The binder covers a surface of a PAS domain-containing protein from Rhodospirillales where helices, strands and loops form a hydrophobic patch bordered by charged side chains. All structures and outcomes here are computed rather than measured, with the effect of each replacement inferred from a predicted interface.

Target sequence: MVSVESINREPDWLPGAGPRLREIYAYWLARCRDGRPPRRADIDPLDIPRLLSRLIIVDLVPDERRFVYRLVGTKEVEVRGFDPTGKSVGEDFIGPSREDALSWYERTVRTMTPQFDARPYLSTNCKWINDATLFLPLSDDGESVNRVLVFTESTPNTRRRG

Starting minibinder, 89 residues: QRVYLKNPEEKRLIKKYIKEIEKKAKEWILKGEEFVVEKIMALHYKYLDKLKKKFPKNFKKVSEVAFQEFEDLLEKLKEFKKEVKKANQ

Predicted complex (target, then binder):
Amino acid sequence: MVSVESINREPDWLPGAGPRLREIYAYWLARCRDGRPPRRADIDPLDIPRLLSRLIIVDLVPDERRFVYRLVGTKEVEVRGFDPTGKSVGEDFIGPSREDALSWYERTVRTMTPQFDARPYLSTNCKWINDATLFLPLSDDGESVNRVLVFTESTPNTRRRG
Amino acid sequence: QRVYLKNPEEKRLIKKYIKEIEKKAKEWILKGEEFVVEKIMALHYKYLDKLKKKFPKNFKKVSEVAFQEFEDLLEKLKEFKKEVKKANQ
């Protein structure tokens, strides 16, 4: 059960997040009720059309697929070269590995709180990727996560160290 | 930064498909349908496939312009939905 205090606290990553990540987080937060994640019905991607190209909605389904794409923004489809809607995250993931991608979804489900992944990683074609990805839970019953909003914003190379 | 097409047939077909999406989207919004954005996206991807078949050599550029037009349409549909909501008050 998610406490009201855990969702009401400002995340440590928020001050460093890019403007689009901050915008989608604020949109989601404004639709939380009594410290619980919004229902899918509380979210309308037409409210945020500028963000839709990078938005993904994933359903948690009760079969072996577990996480299934239900909406994939145009830029995310372009990156993949095909529309993964209806397929599982385990089949068509973005990130350094299938296990890593699934672990972020599982953490979001388990905690019922936003999860933020800004770690650079090496892609399968050996290029460094500097993506920041936000995972936002949705809960239709207020007790368990049944959908996840996912939003990715690319950032400049973050490997610079003084 | 906006991308532009020189081929008038490419421009015409993109505009035709965007108008068809707009018509359907407005119908769904007026009827109060659920999951309108998912339906809009499915229709857009259907038309992108048709554009790929018609203009395979220039599809990268054609798809970029189609995405630009589609994003402009989404902004228009946001305002249309606000108008419908206001009229129903």

On the binder's second helix, Val37 rests against target Pro45, Leu46, Leu52 and Leu71, Glu38 pairs with target Arg40, and Tyr45 reaches the target backbone around Thr74. The third helix runs from target Glu78 to Asp44. Each step alters the parent sequence, meaning the best binder so far.

## Step 1: Lys78Arg

With the parent sequence as the baseline, Lys78Arg leaves predicted affinity about level. Like lysine, arginine hydrogen-bonds to the backbone of target Asp47 and lies against Asp47 and Pro49. One long cationic side chain appears to stand in for the other, and lysine stays.

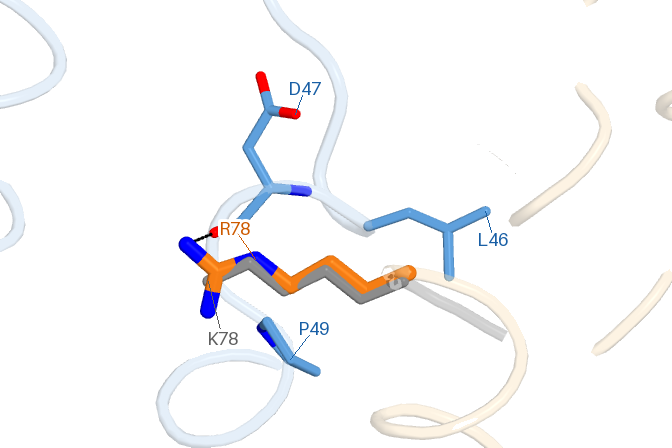
Lys78Arg is shown with the old side chain in gray, the new one in orange, and target Leu46, Asp47 and Pro49 in blue. These views use one predicted model apiece and draw its polar contacts as dashes; the description keeps to bonds found in a majority of the models.

## Step 2: Glu64Gln

Should Glu64Gln be made, recognition of the target is predicted to improve. This third-helix glutamate sits near the like charge of target Glu78, whereas neutral glutamine only grazes that residue, so relief of repulsion is the likely cause. Elsewhere, binder Phe35 meets target Arg40, binder Met41 meets target Leu71, and binder Lys81 gains a salt bridge to target Asp47. The replacement is carried forward.

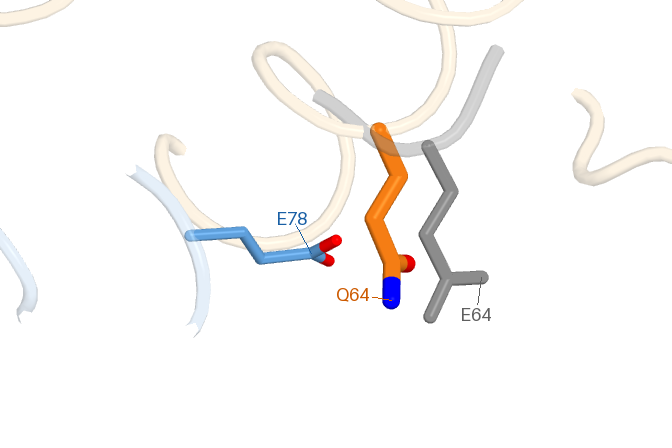
Glu64Gln is shown beside target Glu78.

## Step 3: Lys78Trp

The binder carrying Lys78Trp roughly matches the parent sequence in modelled binding. Tryptophan loses the hydrogen bond to target Asp47 but still covers Asp47 and Pro49, while binder Val36 gains contact with target Leu46. That bond seems dispensable, but the replacement is not kept.

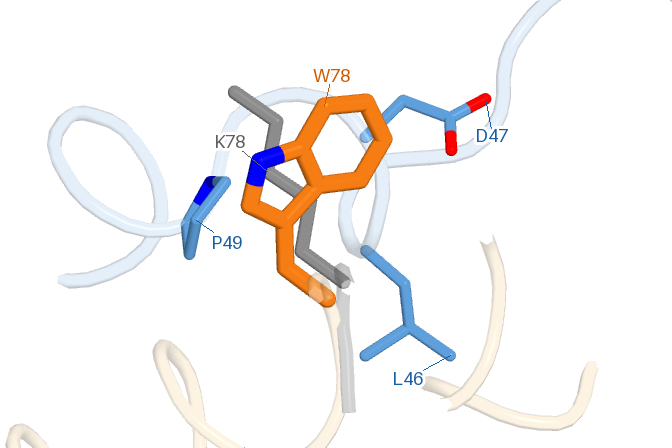
Lys78Trp is shown with target Leu46, Asp47 and Pro49.

## Step 4: Ser63Gln

Relative to the parent sequence, Ser63Gln raises predicted affinity. Serine at this third-helix position has no lasting contact with the target, while the longer glutamine just reaches target Glu78. So light a touch does not fully explain the gain. Gln63 joins the parent sequence.

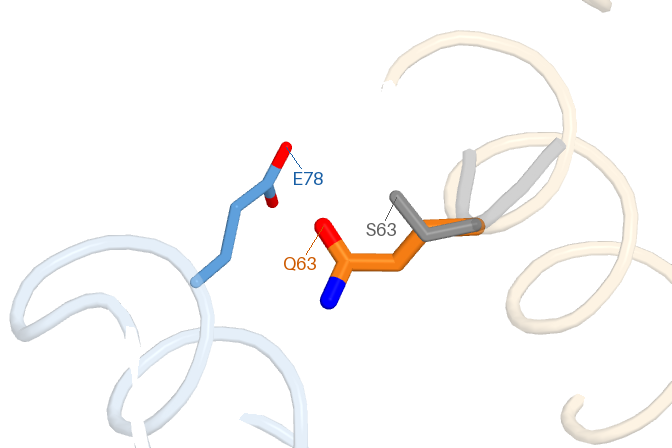
Ser63Gln is shown beside target Glu78.

## Step 5: Tyr45Asn

With Tyr45Asn, recognition is expected to deteriorate sharply. Tyrosine hydrogen-bonds to the backbone of target Val72, Gly73 and Thr74 and presses against Thr74, Val77 and Asp83. Asparagine retains only the Val77 contact, probably because it is too short to reach that backbone. Added contacts from binder Met41 and Gln63 do not compensate, and tyrosine stays.

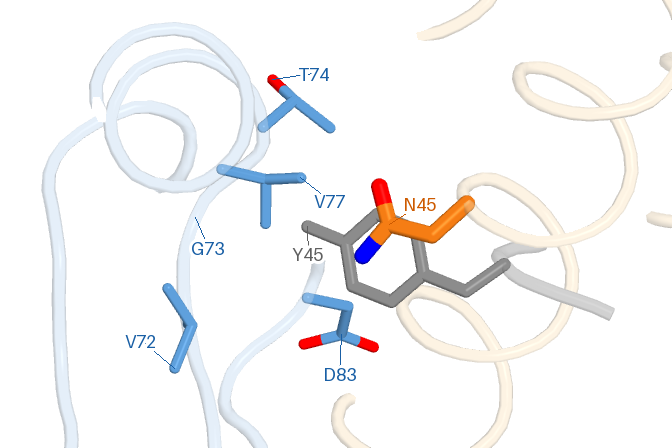
Tyr45Asn is shown with target Val72, Gly73, Thr74, Val77 and Asp83.

## Step 6: Lys81Asn

The Lys81Asn variant is predicted to bind about as well as the parent sequence. On the third helix, salt bridges to target Asp44 and Asp47 give way to a hydrogen bond with Asp44 and contact with Leu46. Binder Lys85 takes over both bridges, which may offset the loss. The parent sequence stands.

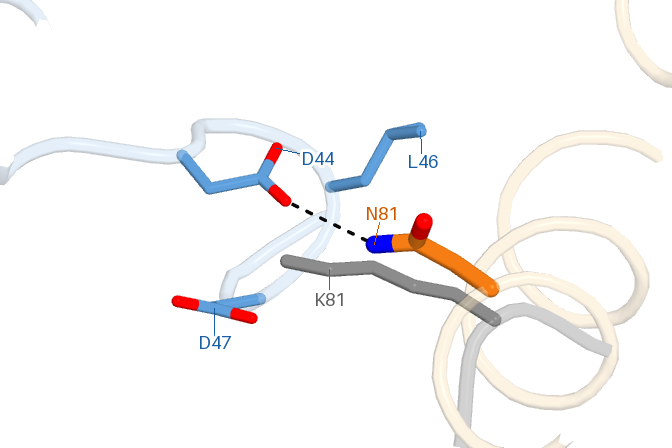
Lys81Asn is shown with target Asp44, Leu46 and Asp47.

## Step 7: Phe35Leu and Val37Lys

Against the parent sequence, Phe35Leu with Val37Lys greatly lowers predicted affinity. Beforehand, binder Phe35 leans from a loop onto target Arg40, and binder Val37 occupies the hydrophobic patch. The variant cannot be placed reliably on the target, so its contacts are unknown. Burying a charge among leucines is a plausible cause, although the two replacements are not separated. Both are dropped.

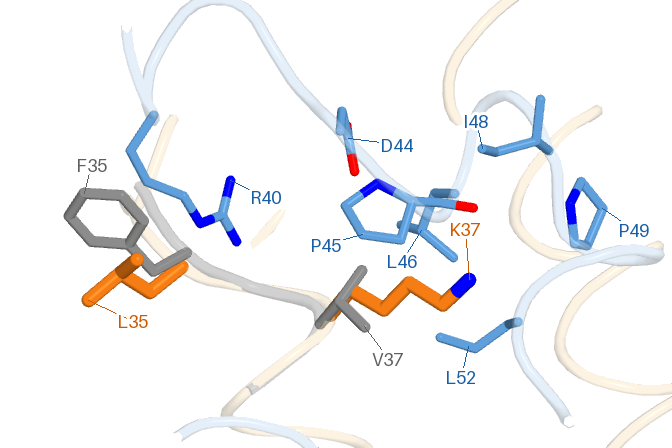
Phe35Leu and Val37Lys are laid onto the earlier design's pose, near target Arg40, Pro45, Leu46 and Leu52.

## Step 8: Phe67Tyr

Should Phe67Tyr be made, modelled recognition continues essentially unaltered. Either ring extends from the third helix to target Thr74 and Glu78, and the added hydroxyl finds no new partner. The replacement is not adopted.

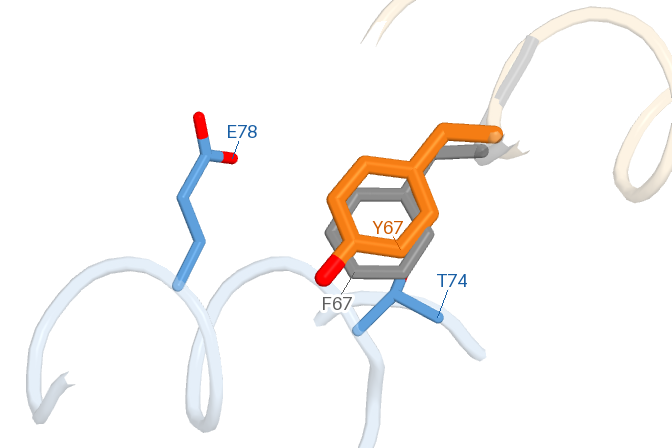
Phe67Tyr is shown with target Thr74 and Glu78.

## Step 9: Lys78Leu and Lys81Tyr

The binder carrying Lys78Leu and Lys81Tyr falls far below the parent sequence in predicted binding. Leucine keeps contact with target Pro49 but loses Asp47. Tyrosine hydrogen-bonds to target Asp44 and touches Leu46, but both salt bridges disappear. Binder Tyr45 also loses its bond to target Gly73, while binder Glu75 gains a salt bridge to target Arg50. Removing two positive charges beside the target's aspartates may explain the decline. Neither replacement is kept.

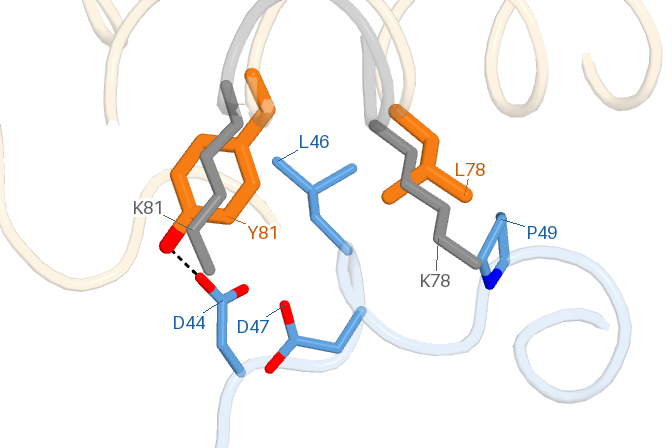
Lys78Leu and Lys81Tyr are shown with target Asp44, Leu46, Asp47 and Pro49.

## Step 10: Glu71Val and Leu74Met

Together, Glu71Val and Leu74Met keep computed affinity near that of the parent sequence. On the third helix, valine gives up faint contacts with target Ser53 and Thr74, and methionine meets target Leu52 as leucine does. The hydrophobic contact is preserved and little else seems at stake. The pair is set aside.

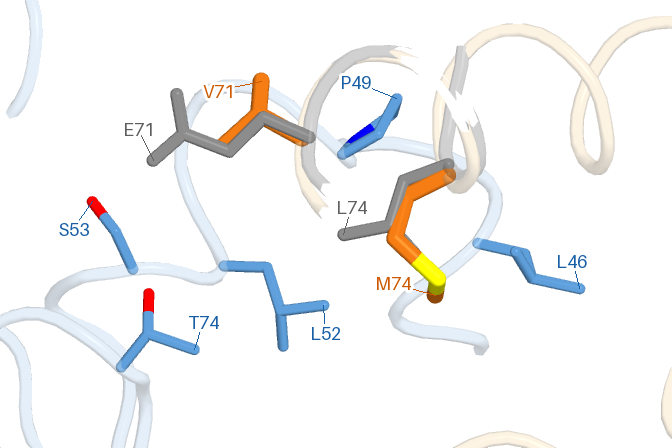
Glu71Val and Leu74Met are shown with target Leu52, Ser53 and Thr74.

## Step 11: Ala42Ser and Phe67Asn

With Ala42Ser and Phe67Asn, recognition is predicted to improve. Binder position 42, on the second helix, has no stable target contact before or after. Asn67 preserves the ring's contact with target Thr74 and hydrogen-bonds to target Glu78, against which phenylalanine only rests. An amide donor suits a carboxylate and may explain the gain, but neither replacement is tested alone. Binder Gln63 also settles against target Glu78. Both replacements are carried forward.

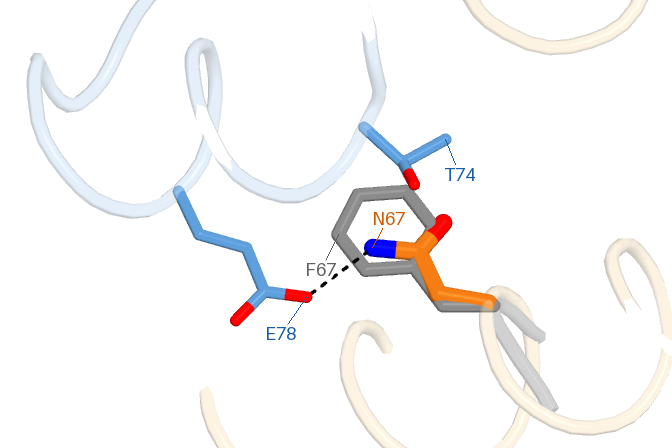
Phe67Asn is shown with target Thr74 and Glu78.

## Step 12: Val37Leu and Gln63Lys

The variant with Val37Leu and Gln63Lys greatly underperforms the parent sequence in modelled binding. Leucine remains on the hydrophobic patch but loses target Leu46, and lysine only brushes target Glu78. Binder Asn67 loses its hydrogen bond, and binder Lys81 its bridge to target Asp47. A poorer fit in the patch, a disturbance near target Glu78, or both could be responsible. The pair is discarded.

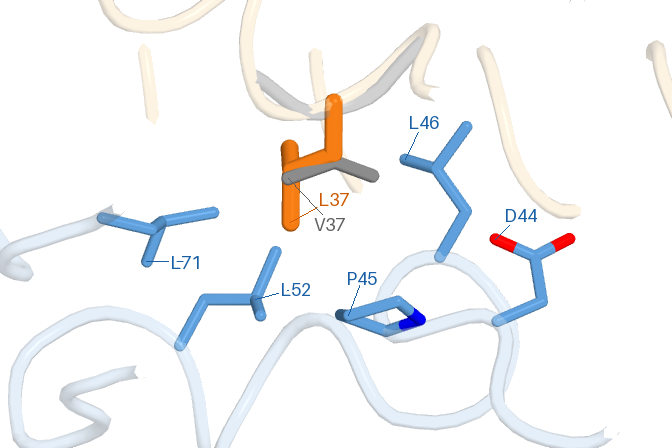
Val37Leu is shown with target Pro45, Leu46, Leu52 and Leu71.

## Step 13: Ile29Leu and Lys78Glu

Compared with the parent sequence, Ile29Leu with Lys78Glu holds predicted affinity about at baseline. Position 29, on the binder's first helix, loosens its contact with target Leu46, and the new glutamate leaves target Asp47 while retaining Pro49. Binder Val37 loses target Leu52, and binder Glu75 gains target Arg50. The contacts do not explain why these losses cost so little. Neither replacement is retained.

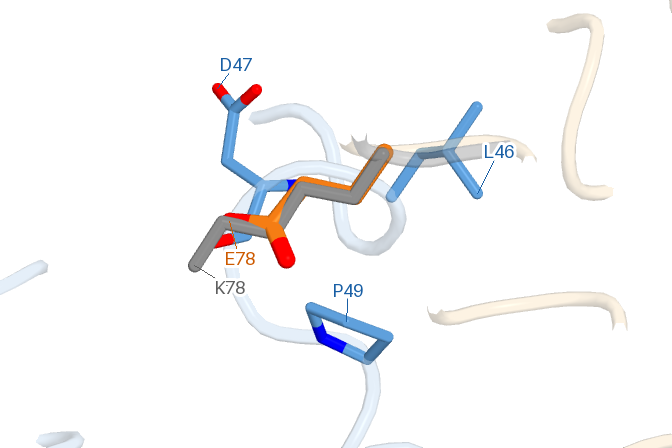
Lys78Glu is shown with target Leu46, Asp47 and Pro49.

## Step 14: Asn67Lys and Lys78Glu

Should Asn67Lys and Lys78Glu be made together, recognition is expected to deteriorate markedly. Lys67 still touches target Thr74 and forms a salt bridge with target Glu78, but binder Gln63 loses its packing there. The new glutamate again leaves target Asp47. Because Lys78Glu is tolerated in step 13, suspicion falls on Lys67 or on the combination, and a new salt bridge evidently guarantees no gain. Both are dropped.

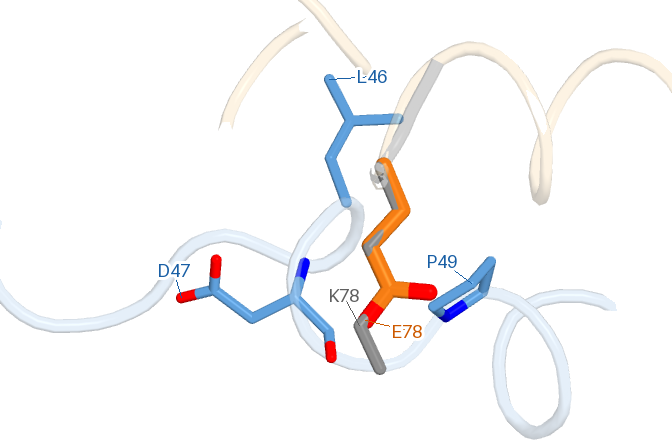
Lys78Glu in this variant is shown near target Leu46, Asp47 and Pro49.

## Step 15: Lys78Arg

The binder carrying Lys78Arg, now on the updated parent sequence, about matches it in predicted binding. Arginine lies against target Asp47 and Pro49, this time without the backbone hydrogen bond, again suggesting that the bond contributes little. Lysine stays.

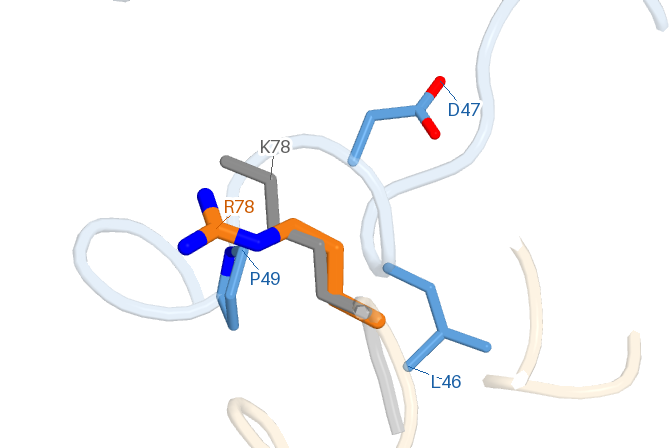
Lys78Arg is shown with target Leu46, Asp47 and Pro49.

## Step 16: Glu71Asn

With the parent sequence as the baseline, Glu71Asn leaves computed affinity about the same. Both side chains merely skim target Ser53 and Thr74, consistent with a peripheral position whose charge matters little. The replacement is not kept.

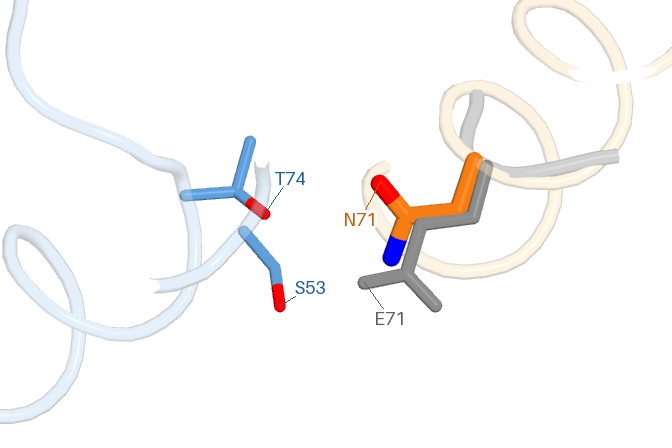
Glu71Asn is shown with target Ser53 and Thr74.

## The resulting design

The best design carries Ala42Ser, Ser63Gln, Glu64Gln and Phe67Asn. It ranks far above the start in predicted binding, and its interface is modelled with confidence.

Final sequence: QRVYLKNPEEKRLIKKYIKEIEKKAKEWILKGEEFVVEKIMSLHYKYLDKLKKKFPKNFKKVQQVANQEFEDLLEKLKEFKKEVKKANQ

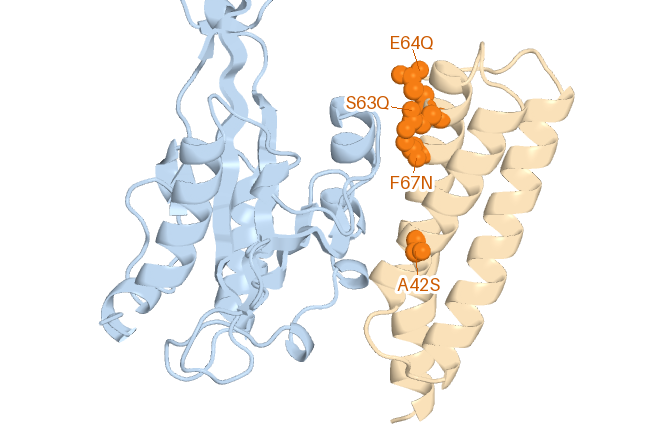
The whole final complex is shown with the target in pale blue, the binder in pale orange, and side chains that differ from the start as orange spheres.

The predictions favor a binder anchored by Tyr45, whose ring and hydroxyl engage the target segment from Val72 to Thr74, and by a compact hydrophobic Val37 on the leucine-rich patch. Binder Met41, Phe70 and Leu74 add packing, and binder Glu38 pairs with target Arg40, although none of these is varied alone. Around target Glu78, the favored side chains are neutral amides at binder positions 63, 64 and 67. Near target Asp44 and Asp47, some positive charge appears useful, whether from binder Lys81 or Lys85, while binder positions 71 and 78 are comparatively tolerant.

The predictions disfavor shortening binder Tyr45 to asparagine or placing an acid at binder position 64. On the less certain evidence of paired replacements, they also argue against lysine or leucine at 37, lysine at 63 or 67, and removing the binder's Lys78 and Lys81 together.